The target is a bacteriocin immunity protein from Leuconostoc.

Target sequence: MNRKKTQFWQMVNEIATDSSSDISRQEREILAHANQNMEHGIDDIKVAEDLKYKLSEQFITQGRLSATLVPIQSELLRLYLGYGRRDNISL

Starting nanobody, numbered sequentially like the target: QVQLVESGGGLVQAGGSLRLSCAASGFILGIEDMAWYRQAPGKEREWVAAIDIILGLIKYADSVKGRFTISRDNAKNTVYLQMNSLKPEDTAVYYCYVVLDGGYWGQGTQVTVSA

Structure prediction before any mutation:
């Protein structure tokens, strides 16, 4: 796992475990689940896909996502889910 | 970069229809979560509809369900909100929002529904 991915998961863990983080209980549980899966050695690609699913479901069903988590979802797209895949399609 | 520009607002009689557009630039619309919000005078901005293309999920606020339809046209890099059976309580500035980087809002388009 490269340095950018390692730093990403460290950030997820810091947000999930810092009681002062400005996120909802539901959002904290979503991040904690991802941390648990990473800690248990589940493949980081699969953990990232599940995390994206849960954050998007949160956004869709609650009509919002805490501002603290918007960069997390954006960085998931960059690191794991092909942000720019359509940008790289030659045509 | 990233910009969202809403259009299609205006004055319409109750029972009428409008189609709002949210044209995106600075990124290619595809996998990002997008939503429409609205803000009536003196009220907090409220969520109206959201779309996620990867999950195939679309959701509406109860107040607009069955009357509004969110959709997108990838060829035009645009998200739409079709608003039917409009009511005076739908009067608001409508904003487009994308979950990208720290989040981007459009500047809004006014919808006014007269009795």

Every structure and binding effect described here is computed rather than measured.

Are threonine in place of Ile28 and aspartate in place of Glu32, in the binder's CDR1, worth trying?

Prediction: Probably not; binding is expected to fall. Neither parent nor variant docks convincingly, so contacts cannot explain why.

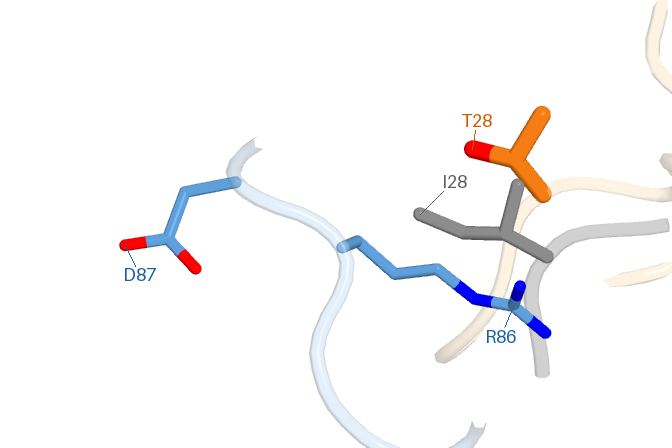
Threonine in place of Ile28 near target Arg86 and Asp87, with the old side chain gray, the new one orange and target residues blue. Dashes in these pictures mark polar contacts in a single prediction; some don't hold up in repeat predictions, and the text doesn't count them.

Is a CDR1 variant with threonine in place of Ile28 and glutamine in place of Asp33 worth pursuing?

Prediction: Not for binding; it is about unchanged. A defined pose does emerge, with Gln33 hydrogen bonding to target Ser56 and Gln73 and resting against Phe59, while Thr28 grazes target Asp87. The starting sequence remains the parent.

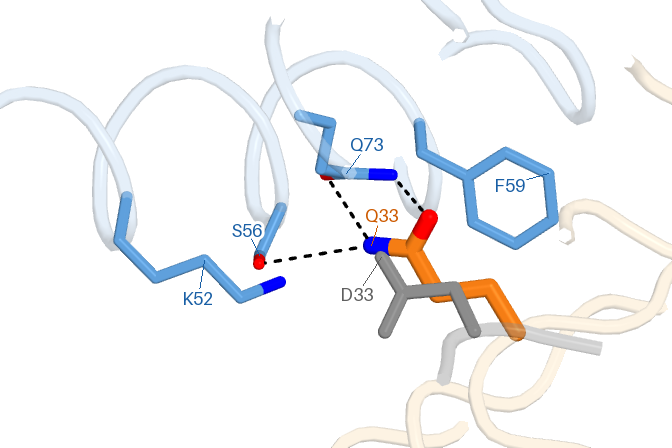
Glutamine in place of Asp33, with target Lys52, Ser56, Phe59 and Gln73.

Evaluate leucine in place of Phe27 (CDR1) with proline in place of Leu100 (CDR3): better, worse or equivalent?

Prediction: A worse binder. Proline restricts a loop's backbone, but without a reliable pose neither mutation can be blamed.

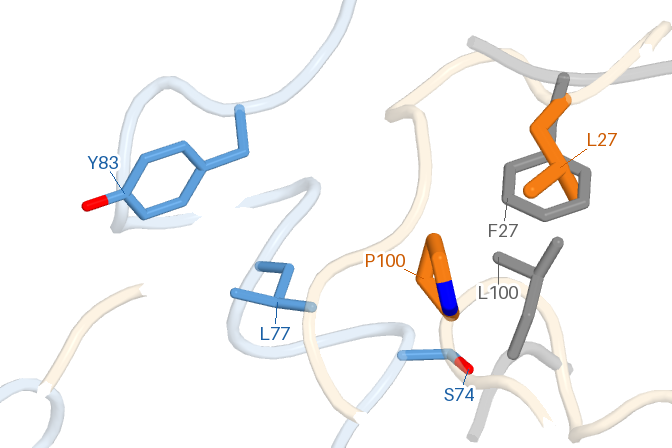
Leucine and proline in place of Phe27 and Leu100, with target Ser74, Leu77 and Tyr83.

Is valine in place of Ile51 (CDR2) with tyrosine in place of Asp101 (CDR3) an upgrade?

Prediction: No, a downgrade. One side chain shrinks and an acid becomes aromatic, with the binder's placement still uncertain.

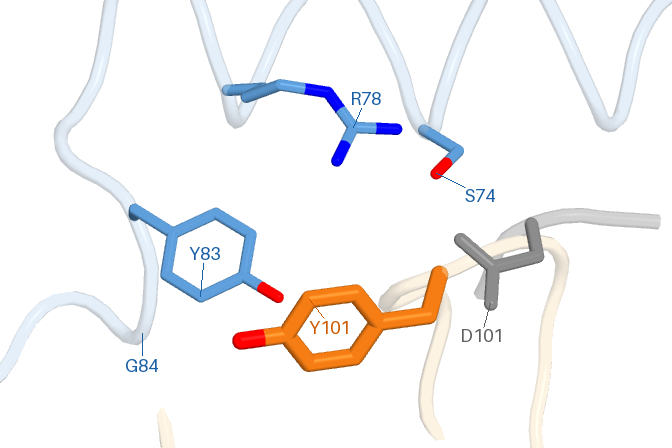
Tyrosine in place of Asp101, with target Ser74, Arg78, Tyr83 and Gly84.

What about phenylalanine in place of the binder's Leu55 (CDR2) with glutamine in place of Asp101?

Prediction: Probably not worth it; binding should weaken. Both variants removing Asp101 fare worse, but each has another mutation and neither yields a trustworthy interface.

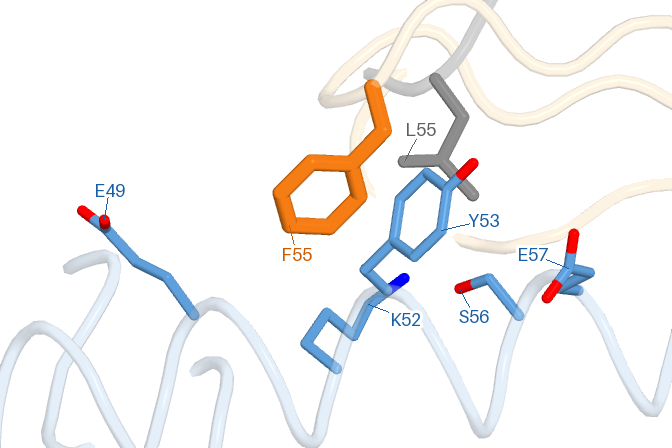
Phenylalanine in place of binder Leu55, with target Glu49, Lys52, Tyr53, Ser56 and Glu57.

Is the variant with glutamine in place of Asp33 and threonine in place of Leu100 worth pursuing?

Prediction: Yes, it binds far better. Where the parent has no settled pose, Gln33 lies against target Phe59 and hydrogen bonds to Gln73, and Thr100 makes a backbone hydrogen bond with target Ser74. Glutamine's longer, neutral side chain plausibly suits a site that is both aromatic and polar. It brought no gain alongside Thr28, however, so credit goes to the pair. This becomes the parent sequence.

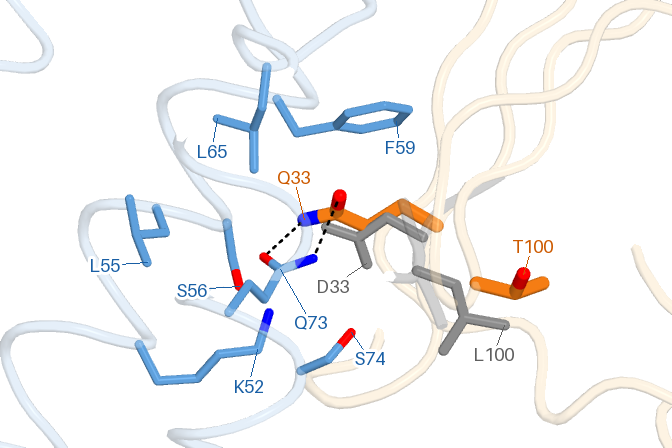
Glutamine and threonine in place of Asp33 and Leu100, with target Phe59, Gln73, Ser74 and neighbors.

Evaluate phenylalanine in place of Tyr97, in CDR3: better, worse or equivalent?

Prediction: A far worse binder. Tyr97 packs against target Phe59 and Arg64, and removing just its hydroxyl leaves no dependable pose. The hydroxyl has no evident bonding partner on the target, so the loss is unexplained.

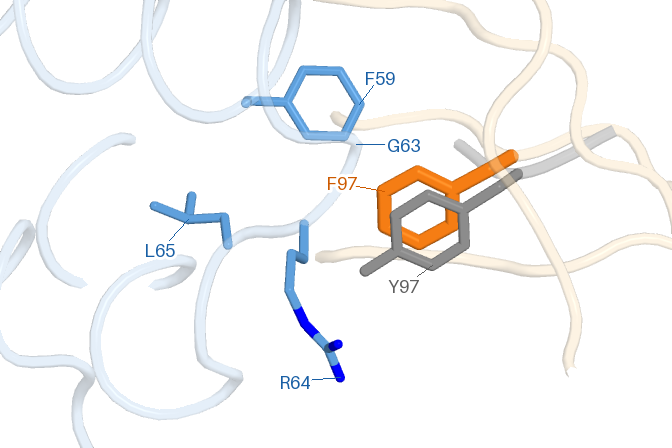
Phenylalanine in place of Tyr97, with target Phe59, Gly63, Arg64 and Leu65.

Are arginine in place of Gly26, tyrosine in place of Phe27 and glycine in place of Ala50 an upgrade?

Prediction: No, a large downgrade. The CDR1 positions 26 and 27 have no steady target contact before or after. In CDR2, Ala50 nestles against target Phe59 and Ile60, whereas glycine only brushes Ile60. Binder Ala35 also loses target Gly63, and Trp47 loses Thr61 and Gln62. The missing methyl group may loosen this patch, though it is not tested alone.

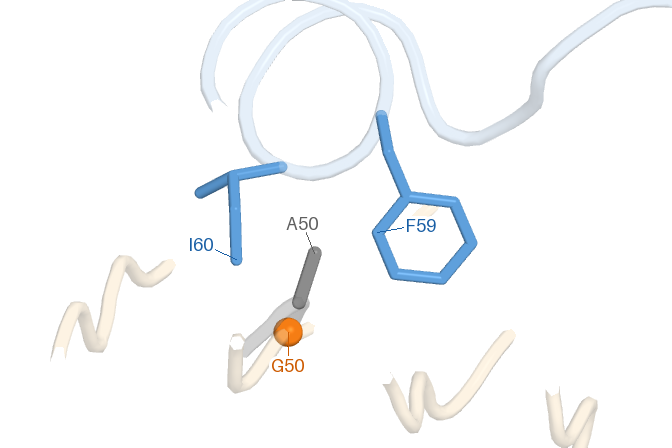
Glycine in place of Ala50, with target Phe59 and Ile60.

Would valine in place of Met34, in CDR1, be worth it?

Prediction: Probably, yes; a gain in binding is expected. Both residues only skim target Phe59, and binder Glu32 loses its packing on Tyr83, so contacts do not account for the gain. A compact, branched side chain may support the loop better. Val34 joins the parent sequence.

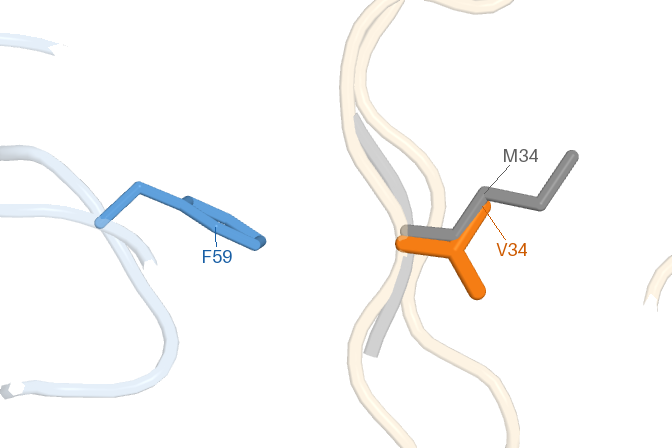
Valine in place of Met34, with target Phe59.

Is threonine in place of Ile28 worth pursuing by itself?

Prediction: Not for binding; little changes. Neither residue holds onto the target. Binder Gly30 gains a backbone hydrogen bond with target Tyr83, and Glu32 bonds to Ser74 and packs on Tyr83, without net benefit. The parent keeps Ile28.

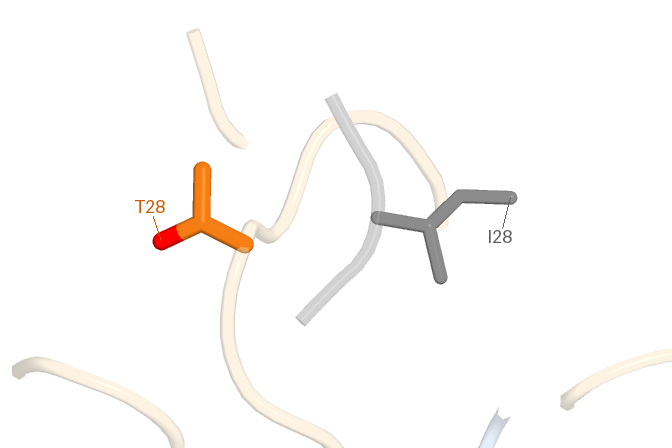
Threonine in place of Ile28, with the old binder laid onto the new pose and no target residue close enough to draw.

Evaluate glutamine in place of Leu29 (CDR1) with glutamate in place of Asp52 (CDR2): better, worse or equivalent?

Prediction: A far worse binder. Position 29 trades light contact with target Arg85 and Arg86 for a hydrogen bond to Ser74. Glu52 keeps aspartate's salt bridge to target Lys52 and its hydrogen bond and packing with Ser56. However, binder Leu55 leaves Lys52 and Thr100 loses its bond to Ser74. The longer acid may crowd its site, or Gln29 may shift the loop.

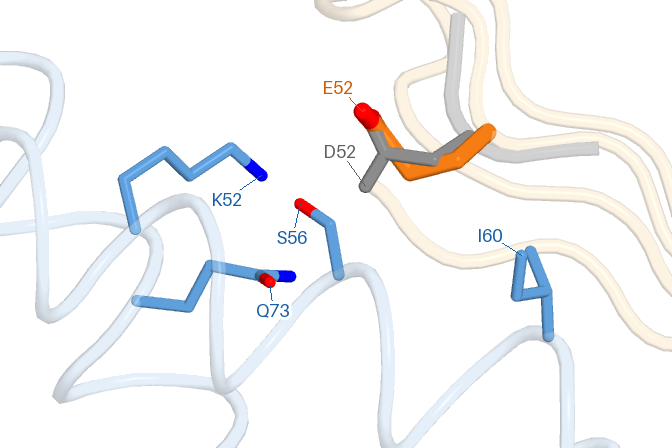
Glutamate in place of binder Asp52, with target Lys52, Ser56, Ile60 and Gln73.

Is phenylalanine in place of both Leu29 and Gly103 (CDR3) an upgrade?

Prediction: No, more of a sidegrade. Light touches become real packing, with Phe29 on target Arg85 and Phe103 on Ala67 and Val70. Binder Val99 also reaches Val70, and Glu32 bonds to Ser74. Extra contact alone does not appear to help, and the parent stands.

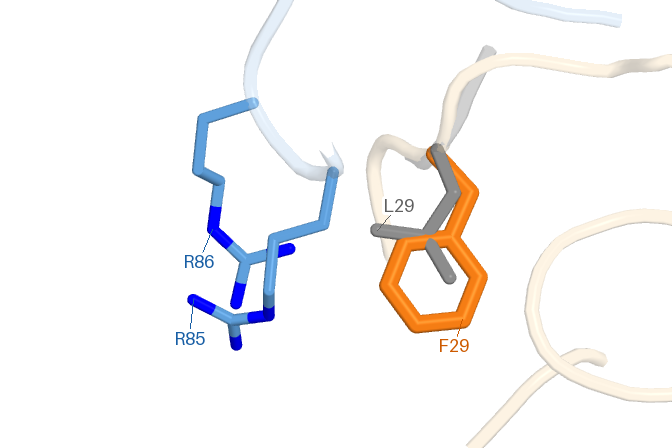
Phenylalanine in place of Leu29, with target Arg85 and Arg86.

With Val34 present, is phenylalanine in place of Tyr97 worth trying?

Prediction: Probably not; binding is expected to fall sharply. Tyrosine's packing against target Phe59 and Arg64 again gives way to an uncertain pose.

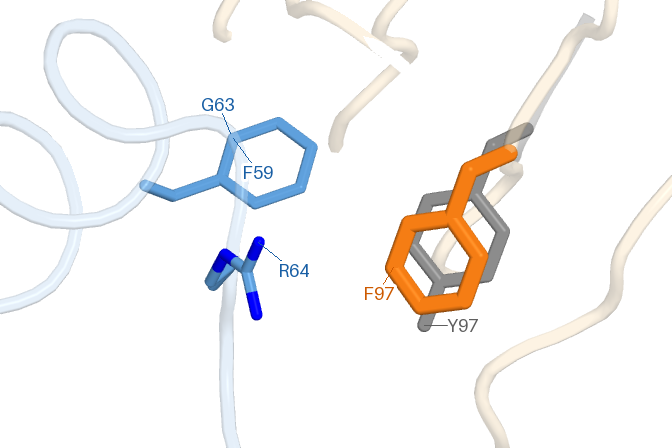
Phenylalanine in place of Tyr97, with target Phe59, Gly63 and Arg64.

Is a variant with histidine in place of Leu29, proline in place of Asp52 and serine in place of Gly102 (CDR3) worth pursuing?

Prediction: No, it binds far worse, and no reliable pose remains. Leu29 and Gly102 only graze the target, but Asp52 anchors to target Lys52 and Ser56. Proline can reproduce neither its salt bridge nor its side-chain hydrogen bond, making it the likeliest culprit, though unproven.

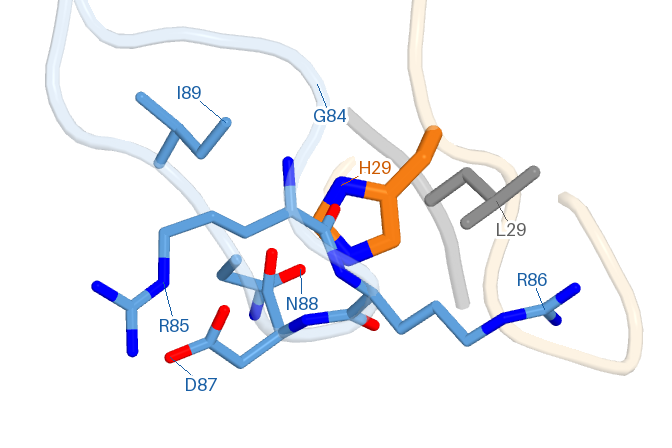
Histidine in place of Leu29, laid onto the parent's pose, with target Gly84 through Ile89.

Evaluate serine in place of Ile28: better, worse or equivalent?

Prediction: Roughly equivalent. Position 28 stays off the interface. Binder Gly30 gains a backbone hydrogen bond to target Tyr83 and Glu32 packs against that ring, but the parent is not displaced.

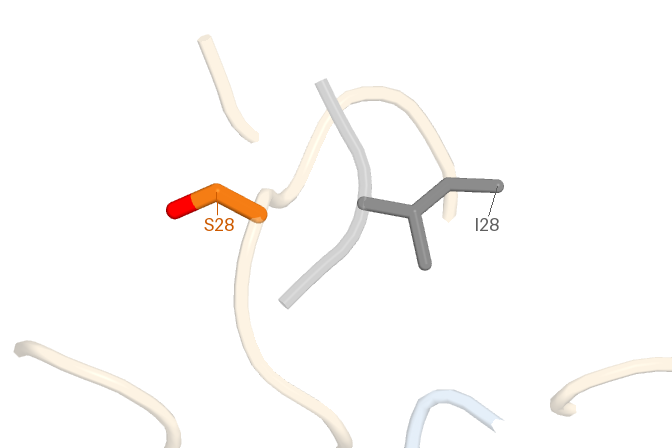
Serine in place of Ile28, with the old binder laid onto the new pose and no target residue close enough to draw.

Are leucine in place of Gln33 and tyrosine in place of the binder's Leu55 an upgrade?

Prediction: No, a steep downgrade. Leu33 packs against target Ser56, Phe59 and Gln73 but cannot make glutamine's hydrogen bond to Gln73. Tyr55 keeps leucine's partners, target Lys52, Tyr53 and Ser56. Binder Glu32 gains bonds to Lys52 and Ser56, and Leu29 meets Tyr83, while Trp47 loses target Thr61 and Gln62 and Ala50 loses Phe59. Either the missing amide or the bulkier ring could be unseating the binder.

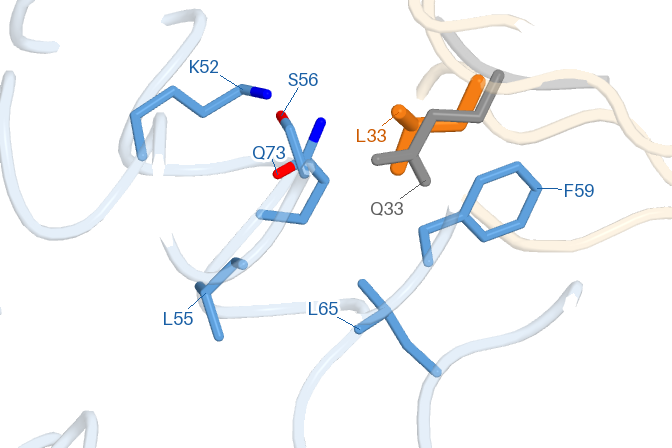
Leucine in place of Gln33, with target Ser56, Phe59, Gln73 and neighbors.

How about arginine in place of Ile28?

Prediction: Not worth it for binding; little change is expected. Like isoleucine, the long, charged side chain finds no lasting target partner, so it is not adopted.

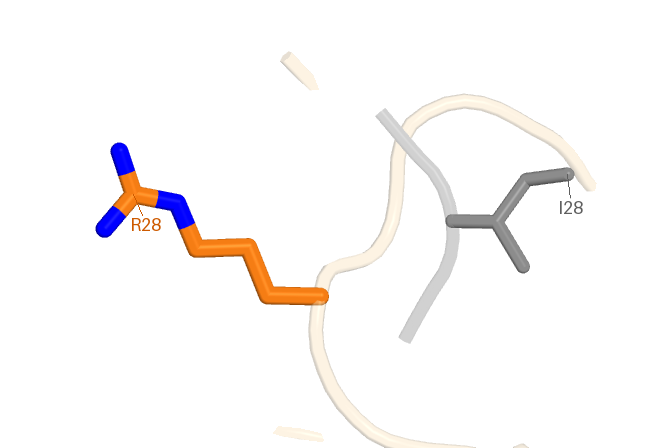
Arginine in place of Ile28, with the old binder laid onto the new pose and no target residue close enough to draw.

Is tyrosine in place of Val34 worth pursuing?

Prediction: No, it binds far worse. Tyrosine skims target Phe59 just as valine does. Binder Glu32 gains a hydrogen bond to target Ser74, while Leu55 loses Lys52. Since valine also beats methionine, bulk here probably disturbs the binder's own packing.

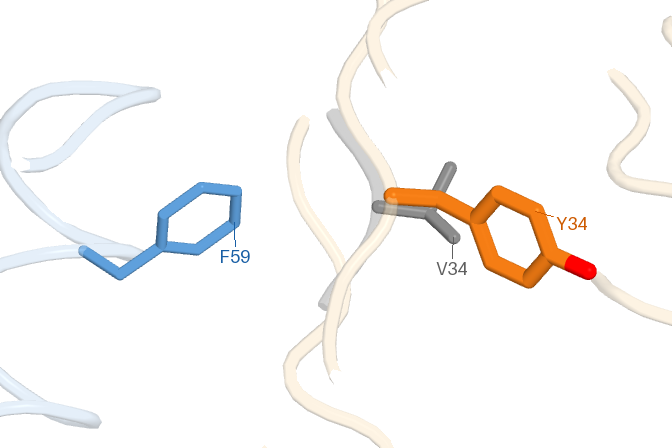
Tyrosine in place of Val34, with target Phe59.

Evaluate aspartate in place of Glu32, phenylalanine in place of Tyr97 and glutamate in place of Gly103: better, worse or equivalent?

Prediction: A better binder. Asp32 keeps the hydrogen bond to target Gln73 and exchanges packing on Leu77 for a salt bridge with Lys52. Phe97 retains tyrosine's packing on target Phe59 and Arg64. Glu103 forms a salt bridge with Arg64 and rests on Val70, which glycine only brushed. Binder Val99 also gains Val70, while Thr100 loses its bond to Ser74. The new charge pairs may steady the pose enough to accommodate Phe97, which is harmful alone, but no mutation can be credited individually. All three are kept.

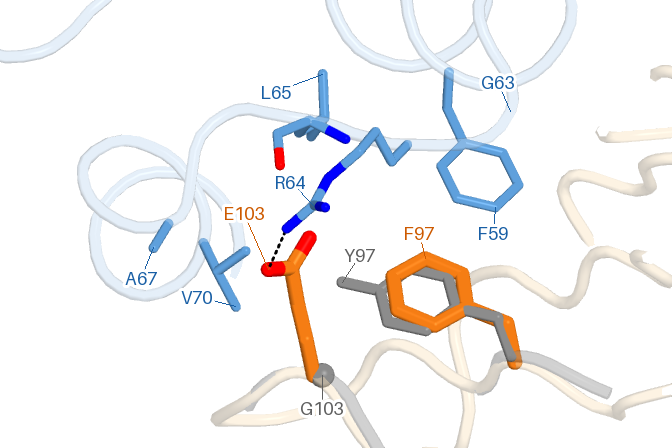
Phenylalanine and glutamate in place of Tyr97 and Gly103, with target Phe59, Arg64, Val70 and neighbors.

This last variant is the best overall, with a confidently modelled interface and far better predicted binding than the start. It carries Asp32, Gln33, Val34, Phe97, Thr100 and Glu103.

Final sequence: QVQLVESGGGLVQAGGSLRLSCAASGFILGIDQVAWYRQAPGKEREWVAAIDIILGLIKYADSVKGRFTISRDNAKNTVYLQMNSLKPEDTAVYYCFVVTDGEYWGQGTQVTVSA

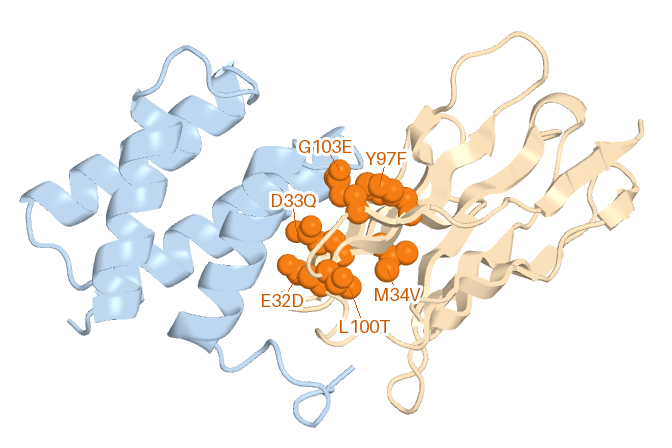
The whole final complex, with the target pale blue, the binder pale orange and side chains that differ from the start as orange spheres.

The predictions favor a binder that surrounds target Phe59 with small Ala35 and Ala50, an aromatic ring at 97, Val99 and Gln33, whose amide also bonds to target Gln73. Aliphatic Ile54, Leu55 and Leu57 cover the neighboring surface around target Lys52, Tyr53 and Ser56, while framework Tyr37 and Trp47 meet target Gly63. Acids face the target's positive charges, with binder Asp32 and Asp52 at Lys52 and Glu103 at Arg64. Position 34 does best with compact valine, and position 28 tolerates varied side chains.

The predictions argue against tyrosine at 34 and against phenylalanine at 97 without its accompanying mutations. Less certainly, since these come only in combinations, they also disfavor replacing the binder's Gln33, Ala50 or Asp52, or putting an aromatic ring at 55.